Nanobody mutations against a Bacteroidota ribonuclease P protein

The surface covered by the nanobody lay toward the C-terminal end of its target, the protein component of ribonuclease P from Bacteroidota. It comprised helical segments and neighboring loops, with leucine, valine and proline side chains set among polar and charged ones. All structures and binding effects below, however plausible, were computed and never measured.

Target sequence: MERPLSAVPDQQFPKRERLTSKKKIEELFKKGSSVYLYPFRLQYLPGPPADDARPEVLFSVSKRYFKRAVDRNLIRRRLREAYRTSRAELLGGVPPAKLPACVAFVYTAKEPLAFDLLKKKLILVWQRMLLQEEPPKSSSK

Starting nanobody sequence: EVQLVESGGGLVQAGGSLRLSCVASGITLSDTLTAWYRQPPGNERDWVATIGGTRTYYADSVKGRFTVSRDNAKNTLYLQMNSLEPEDTATYYCWDLKHLIWGQGTLVTVSS

Here is the predicted structure of the unmutated complex.
Amino acid sequence: MERPLSAVPDQQFPKRERLTSKKKIEELFKKGSSVYLYPFRLQYLPGPPADDARPEVLFSVSKRYFKRAVDRNLIRRRLREAYRTSRAELLGGVPPAKLPACVAFVYTAKEPLAFDLLKKKLILVWQRMLLQEEPPKSSSK
Amino acid sequence: EVQLVESGGGLVQAGGSLRLSCVASGITLSDTLTAWYRQPPGNERDWVATIGGTRTYYADSVKGRFTVSRDNAKNTLYLQMNSLEPEDTATYYCWDLKHLIWGQGTLVTVSS
């Protein structure tokens, strides 16, 4: 029983939603699709997710830009929280068949960004993925 | 200021039709995912339909009866509801994923 205000590490993020399979991670980065919206590259494989509509998710922060583990862990923790607090909205507005099977949020900024901005950008890059597999422009059809 | 305002709700007999509108200000609807949700009396809010770009998605319970559409010139989202059933009675909400905002809702009552 944890207080809502405490920073809870990866354990509030259920294990079934964590992308941990080395084979699947390799497939994701070798064959997956990408969309970009600063500060994220969203790498994903098409869906539907396995069993009951929840993608497996990975949050990646580069050692190249963040040498200290404490800095990388802070960023990963904020990304997990941004995803967790948006998850119902991200998953609930489309049929499960349109959700990806798995997703990596690759953090591309060279500095930590504020939580509200991270959450806003995370939602936007997810929306870009759902709208098209390439970055959308004003398109007429 | 981003705002979504629903209208068009009311009382309709079963088998009837109704069109809901959601007027957006402060955002451009063609640039975002926008959805209709509904909350039946005493129940949780359920997803109804989504439009994003040129794609539309529907909950199974409304497929074939409801049509979501958008008028870009009026920056307005529509929900055309046909073959209404008493189970469609709910407050209908417009929702925008980009800003995580809801409208105030418009009540639809379907009488038998």

Residues are numbered sequentially along each chain, without an antibody numbering scheme.

In the starting model, binder T32 in CDR1 hydrogen-bonded to target Q127, and binder L33 lay against target L130 and L131. Framework W47 rested on target G93 and P95. In CDR2, T50 hydrogen-bonded to the backbone of target G93, and Y57 covered target P95 and K98. CDR3 set W95 against target E89, L97 against target Q127, its own K98 against target L124, and L100 against target E89 and I123. This nanobody was the first running best.

Design 1. Applied to this binder, L97I was predicted to be highly detrimental to binding. The CDR3 leucine had rested against target Q127, whereas the isoleucine variant could not be placed on the target with confidence. The two side chains are equal in size and similarly hydrophobic, but isoleucine branches next to the backbone, so the position appeared to be sensitive to shape. The mutation was dropped.

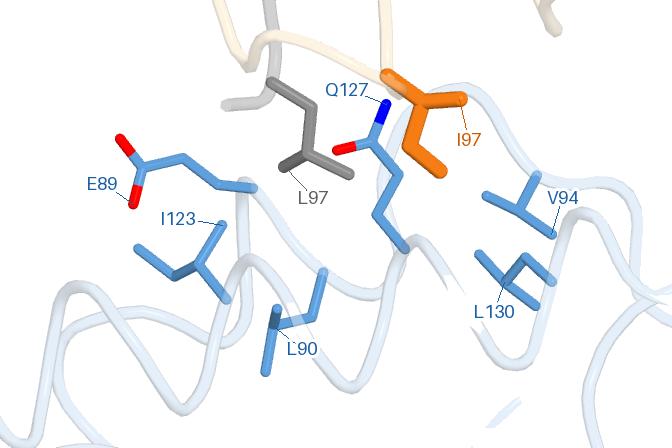
Binder mutation L97I near target E89, I123, Q127 and L130, with the old side chain in gray, the new one in orange and target residues in blue. In every panel, a dashed line is a polar contact in that particular model; some don't hold up in repeat predictions, and the text doesn't count them.

Design 2. Computationally, the binder carrying D31L, L33M and L97R bound far less favorably than the running best. In CDR1, D31 had only grazed target Q127, while L33 had lain against target L130 and L131. No reliable complex emerged for the variant. Arginine would put a long, charged side chain where L97 had fitted against the target helix, a plausible liability, but its effect could not be separated from the other two. None was kept.

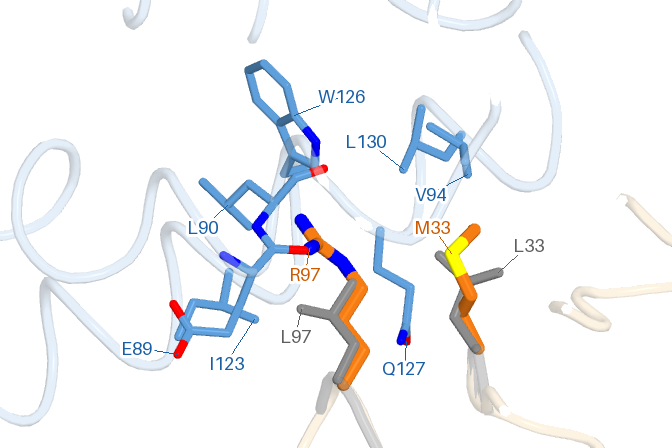
Binder L97R and L33M, laid onto the earlier design's pose, near target E89, I123, W126, Q127 and L130.

Design 3. With Y57I and L97M, recognition of the target was predicted to deteriorate sharply. The mutations removed the CDR2 ring covering target P95 and K98 and the CDR3 leucine beside target Q127, and the binding mode became uncertain. Both replacements are hydrophobic, but isoleucine lacks a flat face and methionine is more flexible than leucine. Either difference might have mattered. The starting nanobody remained the running best.

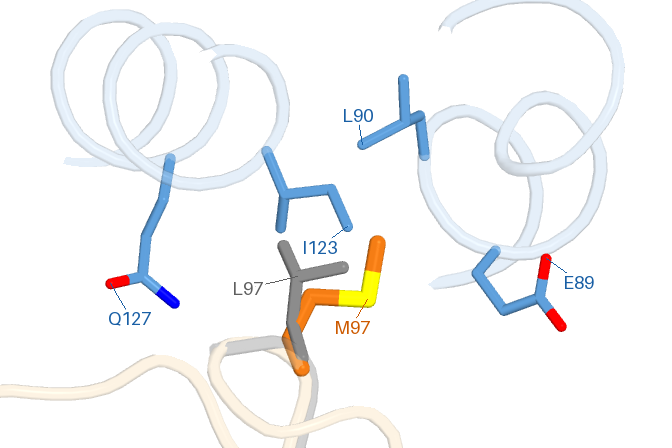
Binder L97M, laid onto the earlier design's pose, near target E89, L90, I123 and Q127.

Design 4. The T32S and L97F variant looked, by prediction, like a worse binder than the running best. T32 had hydrogen-bonded to target Q127, the residue that L97 also touched. Serine retains a hydroxyl but loses a methyl group, while phenylalanine adds a rigid ring that may have been too bulky. With no dependable pose, neither explanation could be checked, and both mutations were set aside.

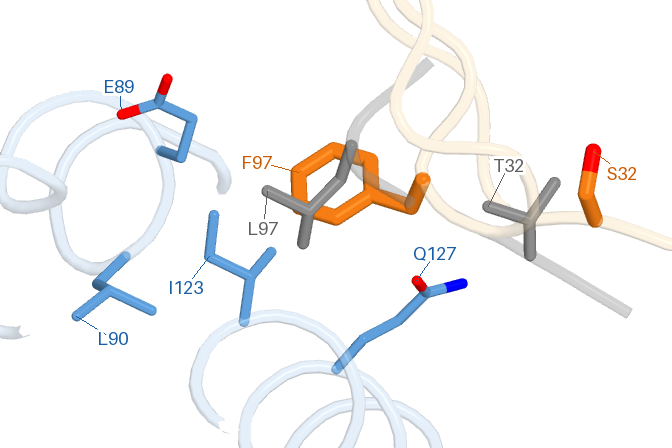
Binder L97F and T32S near target E89, L90, I123 and Q127.

Design 5. Together, L33W, G52T and Y57D greatly impaired predicted binding. L33 had met target L130 and L131, G52 in CDR2 had brushed target L131, and Y57 had covered target P95 and K98. The variant had no convincing placement. Two larger side chains may have crowded the target's leucine pair, and aspartate offered little nonpolar surface for the proline. No single cause could be assigned, and the running best was unchanged.

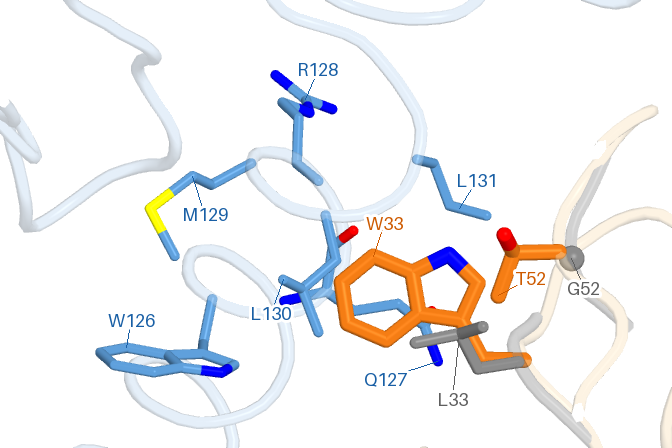
Binder L33W and G52T, laid onto the earlier design's pose, near target W126, Q127, L130 and L131.

Design 6. The computation for S30E, D31N and Y57W gave tighter binding to the target. W57 kept the tyrosine's contacts with target P95 and K98 and also reached target V94. A broad indole ring suits proline, valine and the hydrocarbon stem of lysine, making it a plausible contributor, although it was not tested alone. In CDR1, position 30 had no lasting contact before or after, and N31 brushed target L131 as well as Q127. The hydrogen bond from binder T32 to target Q127 gave way to one from the backbone of binder L33. All three mutations entered the new running best.

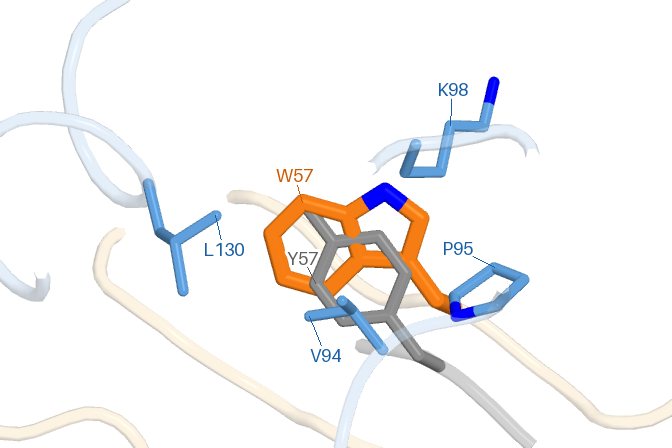
Binder Y57W near target V94, P95, K98 and L130.

Design 7. Applied to that binder, T32E and L97A were predicted to be very damaging to binding. By then T32 only skimmed target Q127, while L97 lay against both target I123 and Q127. The variant yielded no trustworthy pose. Alanine would remove most of the leucine's contact surface, and glutamate would add a charge at the edge of the interface, so either could have contributed. Neither was retained.

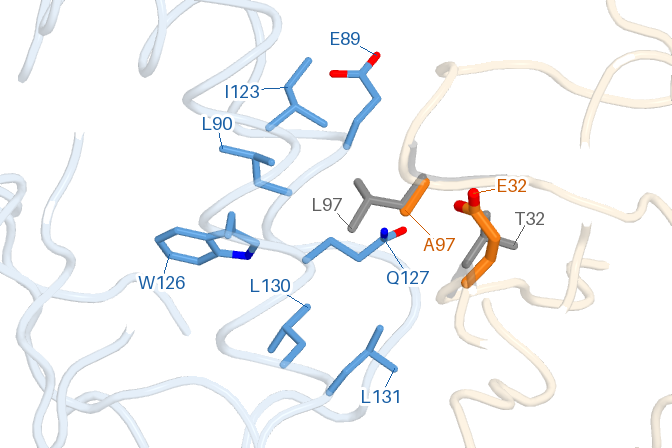
Binder L97A and T32E, laid onto the earlier design's pose, near target E89, I123, Q127, L130 and L131.

Design 8. Computationally, the binder carrying L33V bound more favorably than the running best. Valine preserved the backbone hydrogen bond to target Q127 and the packing against target Q127 and L130. It also contacted target L131, which the leucine in the running best did not, although binder W57 lost touch with target V94. The shorter side chain may have let CDR1 settle more snugly against the helix. This single mutation was carried forward.

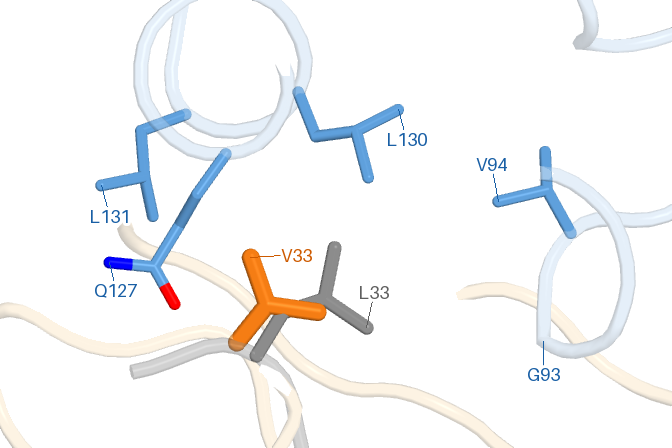
Binder L33V near target V94, Q127, L130 and L131.

Design 9. With N31Y and V33L, recognition was predicted to deteriorate. Y31 touched target Q127 and L131 as lightly as asparagine had, and the restored leucine made the same contacts as valine, including target L131. The mutated positions' contacts therefore did not explain the decline. In CDR2, binder R55 lost a hydrogen bond to the backbone of target L130 and came near the similarly charged target K98. The result agreed with a preference for valine at 33, though the tyrosine may have shared responsibility. N31 and V33 stayed.

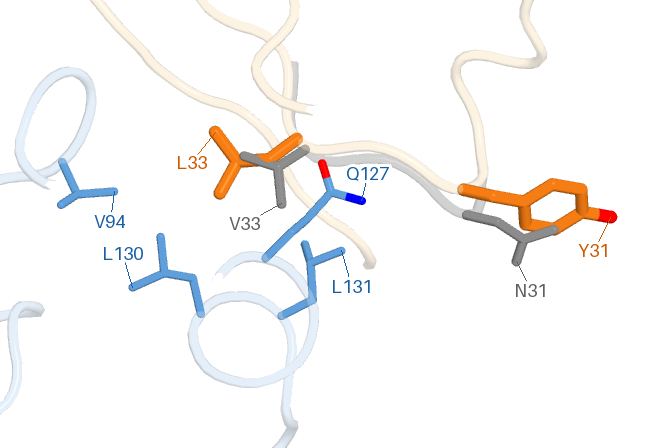
Binder V33L and N31Y near target V94, Q127, L130 and L131.

Design 10. The L97T variant looked like a far worse binder than the running best in the prediction. Leucine had spanned target I123 and Q127, and with threonine no confident arrangement of the complex was found. Threonine is shorter, more polar and, like isoleucine, branched next to the backbone. Taken with design 1, this suggested that the site needed leucine's particular reach and shape. L97 was kept.

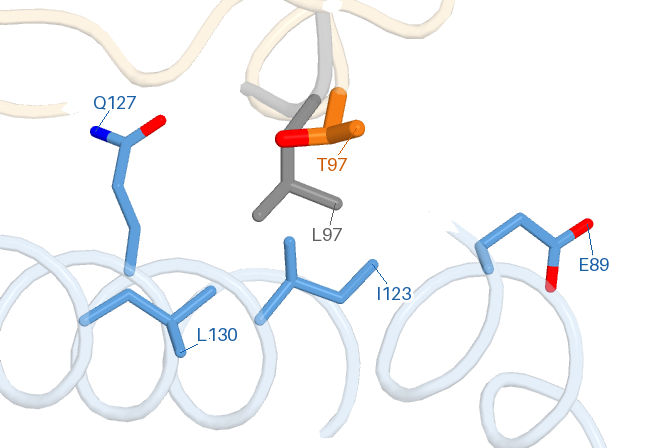
Binder L97T, laid onto the earlier design's pose, near target E89, I123, Q127 and L130.

Design 11. The CDR2 pair T54R and W57Y severely impaired predicted binding. T54 had made no persistent contact, W57 had covered target P95 and K98, and the variant's position on the target was unresolved. Giving up the larger ring may have cost useful packing. However, tyrosine had supported a pose in the starting nanobody, so the arginine or the changed surroundings could also have been involved. Both mutations were discarded.

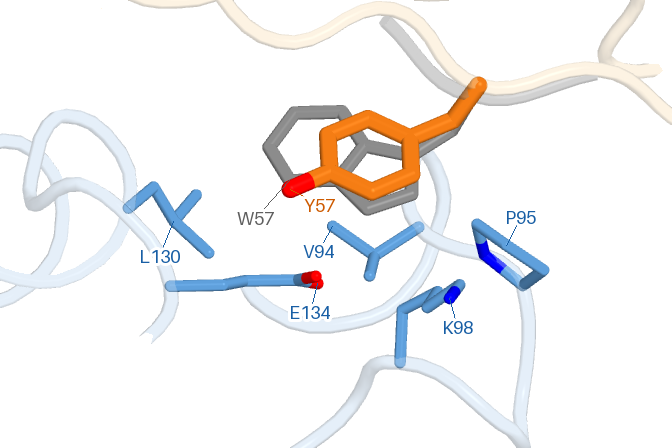
Binder W57Y, laid onto the earlier design's pose, near target V94, P95, K98, L130 and E134.

Design 12. The computation for W57D gave much weaker binding to the target. The ring over target P95 and K98 was gone, and no credible pose remained. Aspartate might in principle pair with the target lysine, but any such attraction did not appear to compensate. This isolated mutation suggested that the patch favored broad nonpolar cover over a small complementary charge. W57 was retained.

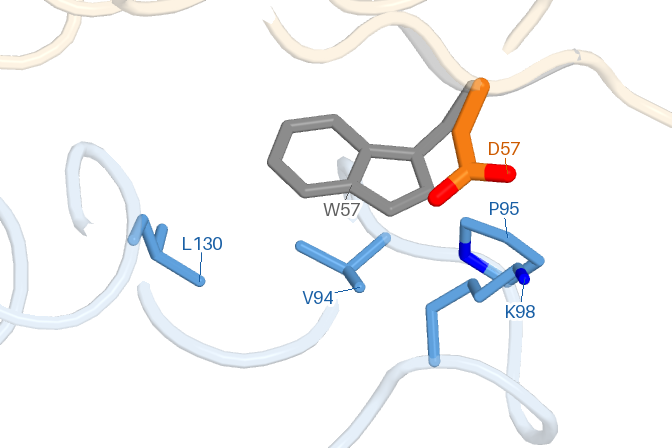
Binder W57D, laid onto the earlier design's pose, near target V94, P95, K98 and L130.

Design 13. Applied to the running best, N31I was predicted to be roughly neutral for binding. Both asparagine and isoleucine made only glancing contact with target Q127 and L131. The side chain probably lay too far toward the rim for added hydrophobicity to count. The running best kept N31.

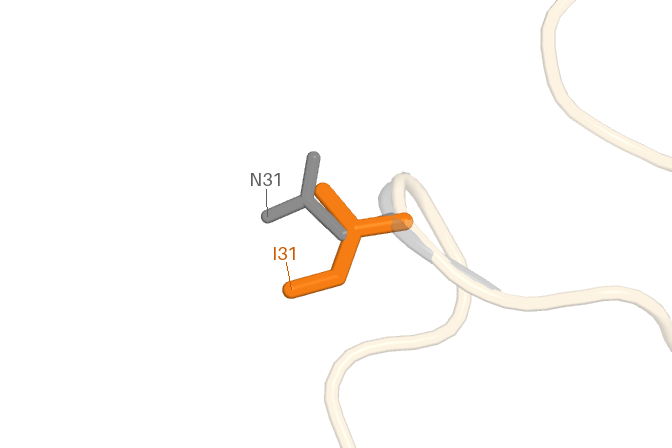
Binder N31I, with no target residue close enough to be drawn.

Design 14. Computationally, the binder carrying T54K and R55N bound more favorably than the running best. Where T54 had lacked a regular partner, K54 formed a salt bridge with target E133. N55 gave up the arginine's packing and salt bridge with target E134 but kept the hydrogen bonds to the backbone of target L130 and Q132, a role suited to its amide. Framework Y37 also gained a hydrogen bond to the backbone of target G93. The positive charge may have been better placed at 54, but neither mutation was tested separately. Both were carried forward.

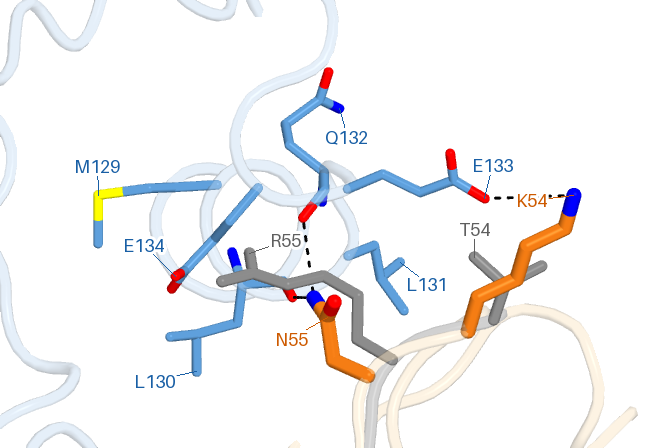
Binder R55N and T54K near target L130, Q132, E133 and E134.

Design 15. With G52A, recognition of the target was predicted to improve. Glycine and alanine both touched target L130 and L131 only lightly, so the contacts did not account for the gain. The methyl group may have filled a little space or restricted the flexibility of CDR2. The mutation was kept.

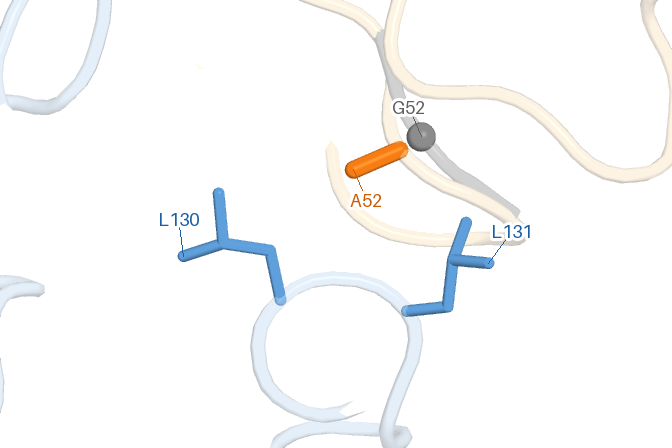
Binder G52A near target L130 and L131.

Design 15 was the best overall. It carried S30E, D31N, L33V, G52A, T54K, R55N and Y57W, had a confidently modelled interface, and was predicted to bind far better than the starting nanobody.

Final nanobody sequence: EVQLVESGGGLVQAGGSLRLSCVASGITLENTVTAWYRQPPGNERDWVATIAGKNTWYADSVKGRFTVSRDNAKNTLYLQMNSLEPEDTATYYCWDLKHLIWGQGTLVTVSS

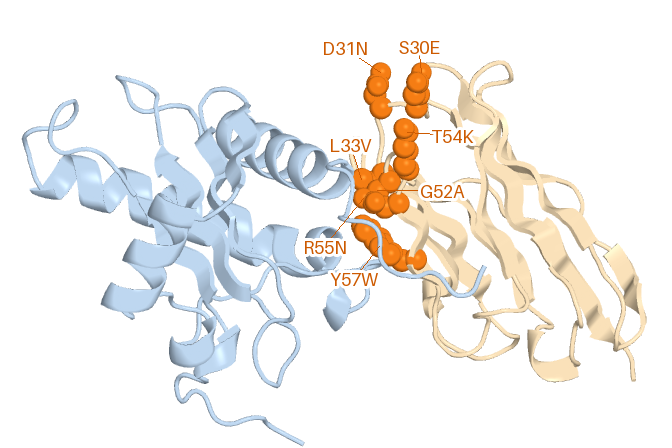
The final complex, with the target in pale blue, the binder in pale orange and side chains that differ from the start as orange spheres.

Overall, the predictions favored closely fitted nonpolar side chains supported by hydrogen bonds involving the backbone. In the final model, binder L97 lay against target E89, I123 and Q127, and W57 covered target V94, P95, K98 and L130. Compact V33 met target Q127, L130 and L131, and its backbone and that of N31 hydrogen-bonded to target Q127. Binder W47, T50, W95, K98 and L100 also contributed contacts, but were never varied.

In CDR2, the predictions favored alanine at 52 and the combination of lysine at 54 with asparagine at 55. N55 held the backbone of target L130 and Q132 and rested against target E134. The K54 salt bridge and the Y37 hydrogen bond were not evident in the final model, so they were less certain guides. Position 31 tolerated either a polar or a hydrophobic side chain.

The clearest things to avoid were replacing leucine at 97, even with isoleucine, and exchanging the large ring at 57 for a small acid. Bulky residues at 33 were also disfavored, although tryptophan and methionine were tried there only alongside other mutations.